# Fitting a helical minibinder to an NTF2 family protein

A binder to an exposed helix must cover its surface without stranding polar groups that water would otherwise satisfy. On this target, a nuclear transport factor 2 (NTF2) family protein from Chloroflexota, the site mixes small alanines and threonines with arginines and acidic residues, along a helix and a neighboring strand and loop.

The target sequence is: MTPDEATAVATIQRWLEGFNARDAAVQVDTFNFPHVRLAGGKFRTIEDGDAMRTQNATGTERLRAEGWGYTTLESITPVQSGPGKVHVAVHYARRRSDGTVYTEFDSLWIVTEQDGHWGVQFRSSYLENQ

The starting 86-residue binder is: HKLTKAEKKRRARAIVKALRAILAELDDDSSFTRNVEDAIEVFEEAADRMGRSDNSEEDDQSLAYMEEALQLAQKGLEERRRRRAQ

All structures and outcomes here are computed, with each change's effect inferred from a predicted interface rather than measured.

Initially, the binder's second helix sets Val42, Phe43 and Ala46 against the target's Ala57 to Arg62 stretch, while its third helix runs from target Arg64 to Asp50. Each round makes replacements in the parent, the best binder so far.

## The target helix and its neighboring strand

With p.Ala39Asn and p.Leu72Phe in round 1, the binder is predicted to hold the target far less tightly. Asn39, in the second helix, gains a hydrogen bond to target Thr58, while Phe72, in the third, trades contact with target Arg53 for Ala51. Either larger side chain may fit poorly, and the starting design remains the parent.

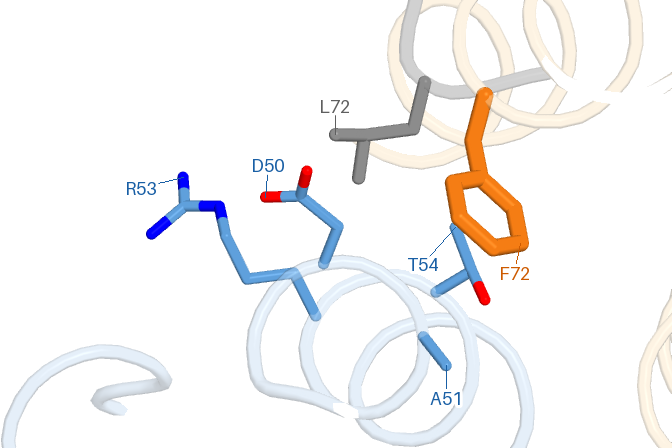
The p.Leu72Phe replacement beside target Asp50, Ala51, Arg53 and Thr54, with the old side chain gray, the new one orange and target residues blue. Dashes in these pictures mark polar contacts in a single prediction; the description keeps to bonds found in a majority of the models.

In round 2, p.Ser31Pro with p.Arg34Glu likely favors complex formation. Ser31 only grazes target Thr45 and Glu47, whereas proline rests against both. Position 34, also in the second helix, has no lasting partner before or after. Proline's rigid, nonpolar ring may explain the gain, although the pair is not separated. Both replacements enter the parent.

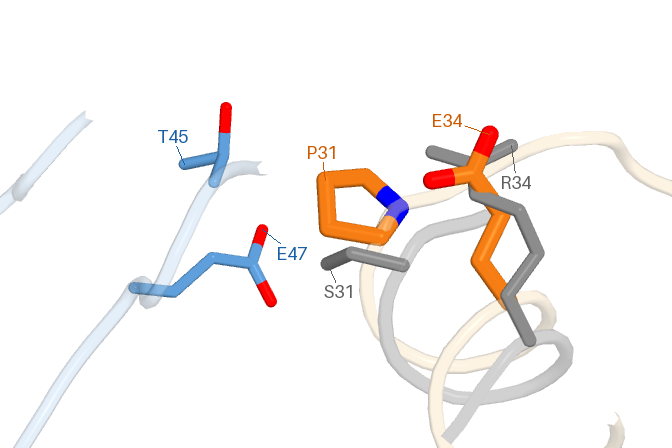
The p.Ser31Pro and p.Arg34Glu replacements, with target Thr45 and Glu47.

After p.Asp27Asn and p.Asn35Leu in round 3, the modelled interface is about as stable as before. Binder loop position 27 stays out of contact. Asn35 skims target Thr45 and Ala51, while leucine lies against Ala51, Thr54 and Gln55. The added coverage brings no net benefit in this pairing, and neither replacement is kept.

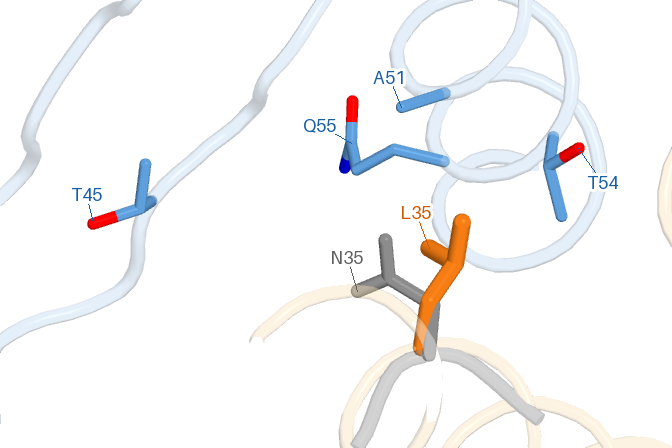
The p.Asn35Leu replacement among target Thr45, Ala51, Thr54 and Gln55.

## The middle of the binder's second helix

Next to the parent, round 4's p.Val42Ile and p.Glu68Ser variant is predicted to bind far worse. Isoleucine keeps valine's target partners, Thr58, Glu61 and Arg62, but binder Asp38 loses its salt bridge to Arg62, perhaps disturbed by the extra methyl group. In the third helix, Ser68 gives up glutamate's faint contact with target Arg53.

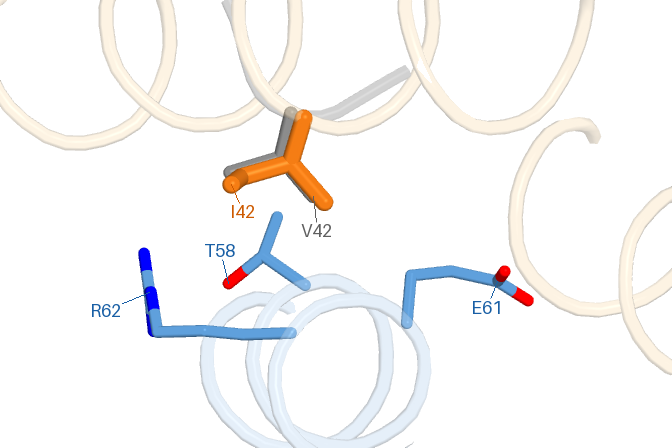
The p.Val42Ile replacement beside target Thr58, Glu61 and Arg62.

With p.Ala39Trp and p.Phe43Ile in round 5, predicted binding is far weaker. The variant cannot be placed reliably, so its contacts are unknown. In the parent, Ala39 sits near target Thr58, and Phe43 covers target Ala57, Thr58 and Glu61. Tryptophan may be too bulky, isoleucine may cover too little, or both.

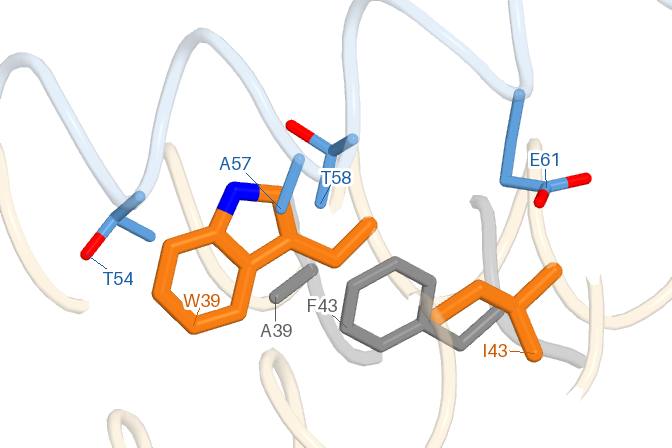
The p.Ala39Trp and p.Phe43Ile replacements, with target Thr54, Ala57, Thr58 and Glu61.

In round 6, p.Asp38Leu with p.Val42Ile likely disfavors complex formation. Leucine cannot reproduce aspartate's salt bridge to target Arg62, and Ile42 also loses touch with that arginine. As in round 4, isoleucine and a broken bridge occur together, so their costs cannot be separated.

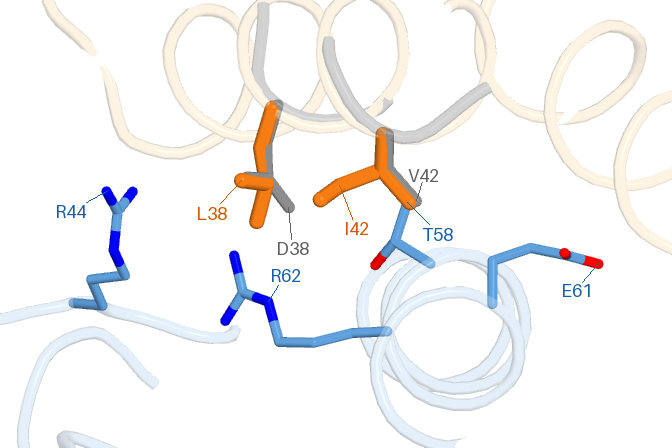
The p.Asp38Leu and p.Val42Ile replacements, with target Arg44, Thr58, Glu61 and Arg62.

## The third helix and target Arg64

After p.Ser62Ile and p.Leu72Ile in round 7, the computed interface is less stable. Ile72 retains leucine's contacts with target Asp50 and Arg53. Ile62 touches target Glu61 and Arg64 but cannot hydrogen-bond to them as serine does, and binder Gln61 loses its bond to Arg64 too. Covering charges without satisfying them is a plausible cost.

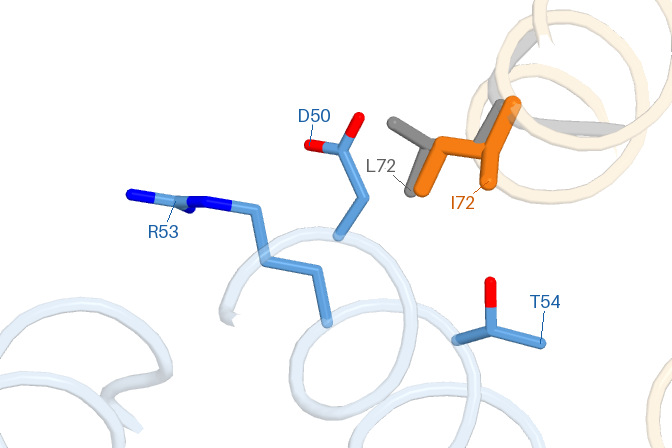
The p.Leu72Ile replacement near target Asp50, Arg53 and Thr54.

Compared with the parent, round 8's p.Glu58Gln and p.Glu68Asp variant is expected to bind worse. Gln58 exchanges a salt bridge to target Arg64 for a backbone hydrogen bond. Asp68 loses glutamate's light touch on target Arg53, and aspartate generally supports helices less well. Either change could contribute.

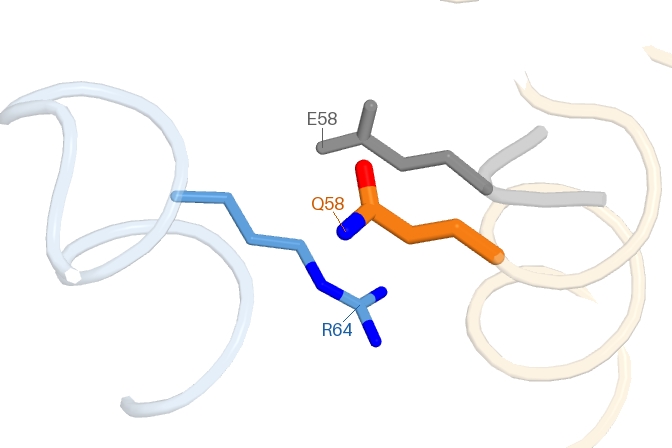
The p.Glu58Gln replacement beside target Arg64.

With p.Phe32Tyr and p.Glu58Ala in round 9, the modelled binder appears to hold less tightly. Tyr32 loses only a marginal contact with target Glu47. Ala58, short and uncharged, gives up the salt bridge and most of the contact with target Arg64, which seems the likelier cost.

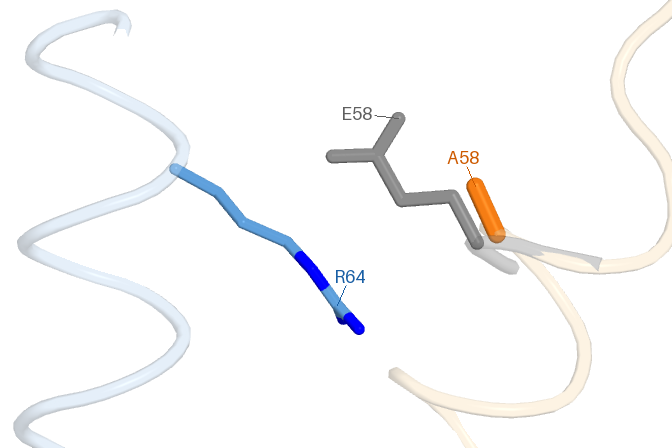
The p.Glu58Ala replacement beside target Arg64.

In round 10, p.Arg49Lys with p.Glu58Gln likely leaves complex formation about unchanged. Lys49, late in the second helix, loses the salt bridge to target Glu61, and Gln58 loses the one to target Arg64. A new bridge from binder Glu34 to target Arg44 may compensate. Glutamine's tolerance here casts suspicion on Asp68 in round 8. The parent stays.

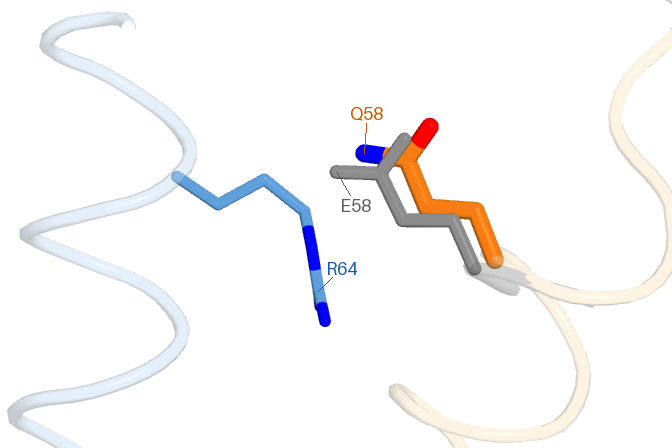
The p.Glu58Gln replacement, shown with target Arg64.

## Around target Ala57 and Glu61

After p.Arg49Tyr and p.Tyr65Gln in round 11, the predicted interface is less stable. Tyr49 abandons arginine's contacts with target Glu61 and Ala65. Gln65 still lies against target Ala57 and Thr60, though its polar amide may suit their methyl groups less well. Binder Ser62 also loses its hydrogen bond to target Arg64.

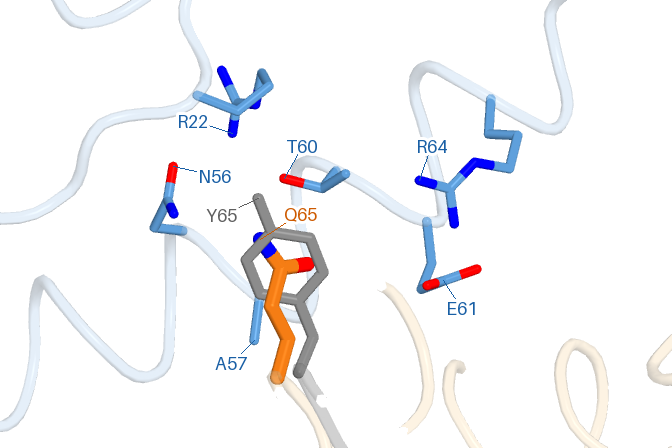
The p.Tyr65Gln replacement among target residues including Arg22, Ala57 and Thr60.

Next to the parent, round 12's p.Phe32Lys and p.Arg49Ile variant is computed to bind worse. Lys32, like phenylalanine, merely brushes target Glu47. Ile49 loses hold of target Glu61 and Ala65. Since lysine at 49 is tolerated without the salt bridge, a long, positive side chain may matter more than that particular bond.

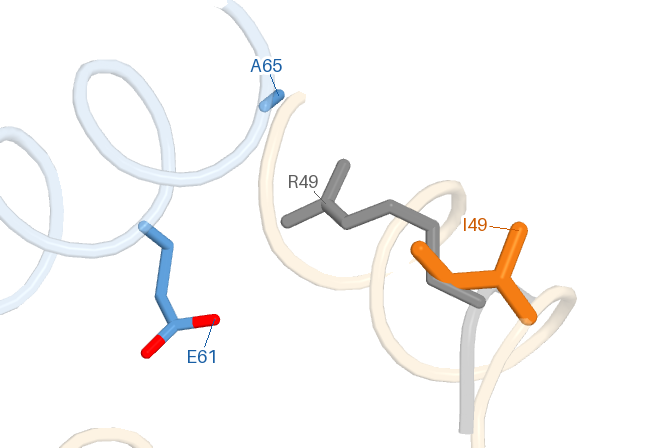
The p.Arg49Ile replacement, with target Glu61 and Ala65.

With p.Asn35Leu and p.Tyr65Leu in round 13, the binder is predicted to hold the target more tightly. Leu35 again covers target Ala51, Thr54 and Gln55, while Leu65 keeps tyrosine's contacts with target Ala57 and Thr60. Leucine favors helices and plausibly suits these small, methyl-bearing residues. Round 3 showed no gain from Leu35 with a different partner, suggesting that Leu65 or the combination matters. Both replacements join the parent.

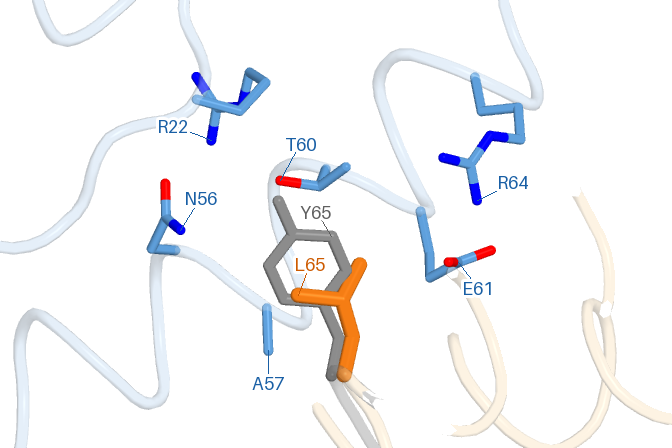
The p.Tyr65Leu replacement among target residues including Arg22, Ala57 and Thr60.

## From target Thr54 to Arg64

In round 14, p.Leu35Phe with p.Arg49Leu likely disfavors complex formation strongly. Phe35 keeps target Thr54 but loses Ala51 and Gln55, suggesting that a flat ring fits less well than branched leucine. Leu49 also removes a positive charge and the contact with target Ala65.

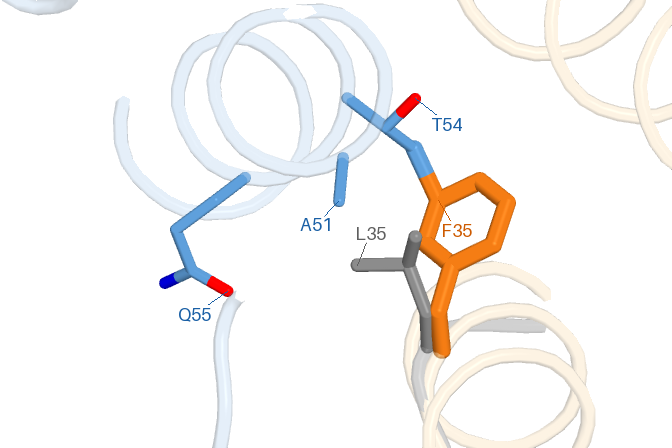
The p.Leu35Phe replacement beside target Ala51, Thr54 and Gln55.

After p.Arg52Lys and p.Ala73Leu in round 15, the modelled interface is far less stable. Binder loop position 52 stays unengaged. Unlike alanine, Leu73 reaches from the third helix to target Thr54, but binder Pro31 loses contact with target Thr45. The added bulk may shift how the binder sits.

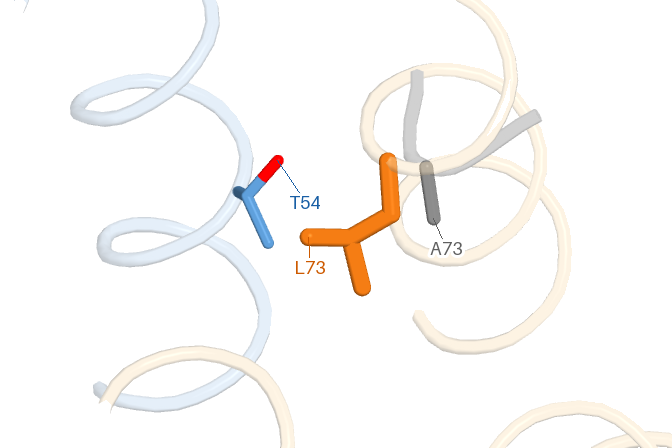
The p.Ala73Leu replacement beside target Thr54.

Against the parent, round 16's p.Ala46Val and p.Ala73Leu variant is predicted to bind worse. Val46 preserves alanine's contact with target Glu61. Leu73 again meets target Thr54 as binder Pro31 leaves target Thr45, strengthening the inference that position 73 should stay small.

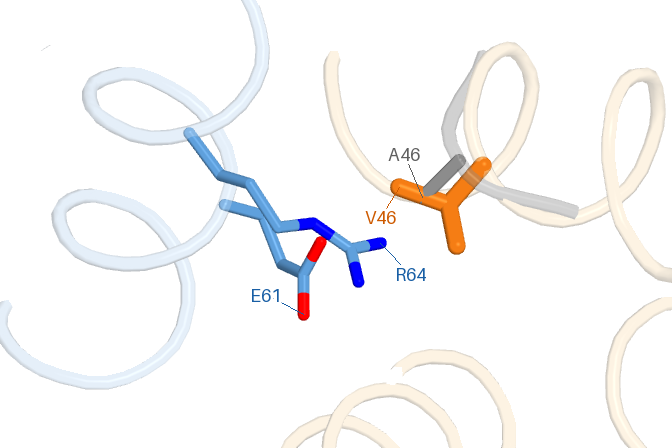
The p.Ala46Val replacement near target Glu61 and Arg64.

With p.Glu58Leu and p.Gln61Glu in round 17, expected binding is far weaker. In the parent, Glu58 pairs with target Arg64, which Gln61 only grazes. Moving the negative charge a turn along the helix may fail to replace that pairing, but no dependable complex emerges to explain the result.

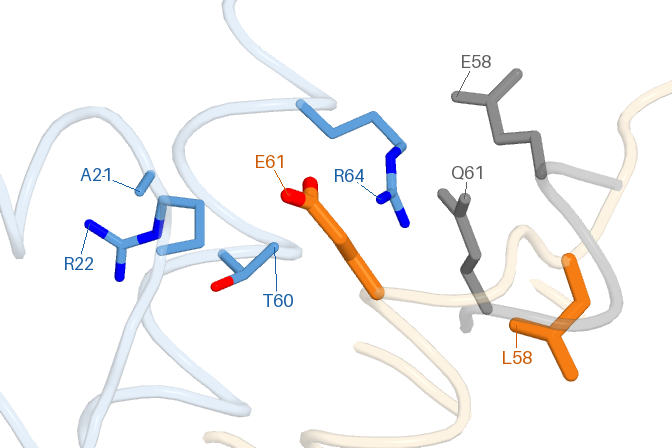
The p.Glu58Leu and p.Gln61Glu variant laid onto the parent's pose, with target Ala21, Arg22, Thr60 and Arg64.

In round 18, p.Leu23Arg with p.Ala46Val likely leaves complex formation essentially unaffected. Position 23, in the binder's first helix, does not engage the target, and Val46 still touches target Glu61. This tolerance points again to Leu73 in round 16. Neither replacement is kept.

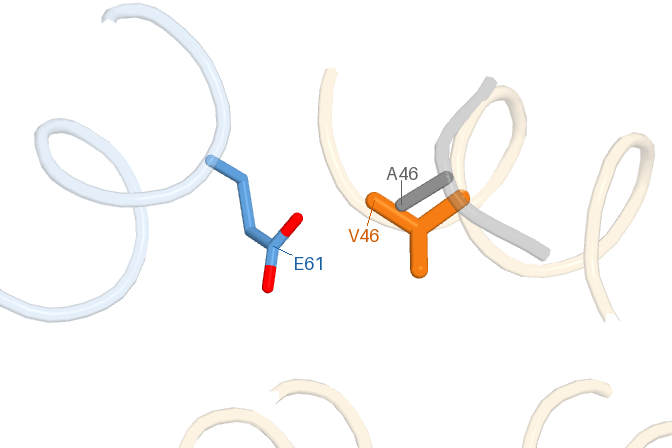
The p.Ala46Val replacement beside target Glu61.

## The whole interface

The best design carries p.Ser31Pro, p.Arg34Glu, p.Asn35Leu and p.Tyr65Leu. Its interface is modelled with confidence, and it is predicted to bind far better than the start.

Its sequence is: HKLTKAEKKRRARAIVKALRAILAELDDDSPFTELVEDAIEVFEEAADRMGRSDNSEEDDQSLALMEEALQLAQKGLEERRRRRAQ

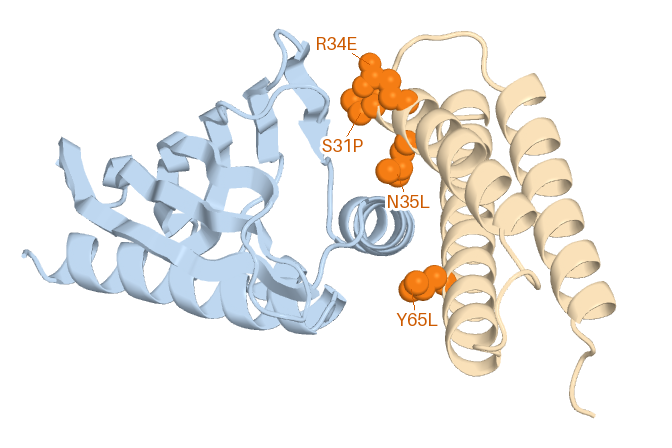
The final complex, with the target pale blue, the binder pale orange and side chains that differ from the start as orange spheres.

The predictions favor moderately sized nonpolar side chains over the target's small residues: binder Leu35 over Ala51 and Thr54, Leu65 over Ala57 and Thr60, and Pro31, introduced with Glu34, against Thr45. Binder Val42, Phe43 and Ala46 form the center around target Thr58 and Glu61, with valine tolerated at 46, while Leu72 lies along target Asp50 and Arg53.

Around that center, they favor polar partners for the target's charges. Binder Asp38 pairs with target Arg44, Glu58 with Arg64, and Lys75 with Asp50, although binder Glu79 leaves an untested like charge near that aspartate. Binder Ser62 hydrogen-bonds to target Glu61 and Arg64, and position 49 fares best as arginine or lysine.

Because replacements come in pairs, the cautions are inferences. The predictions argue against enlarging binder Ala39, Val42 or Ala73, putting phenylalanine at 35, shortening Glu68, or making positions 38, 49, 58 and 62 nonpolar. On this surface, an added contact seems to help only when it fits with those already present.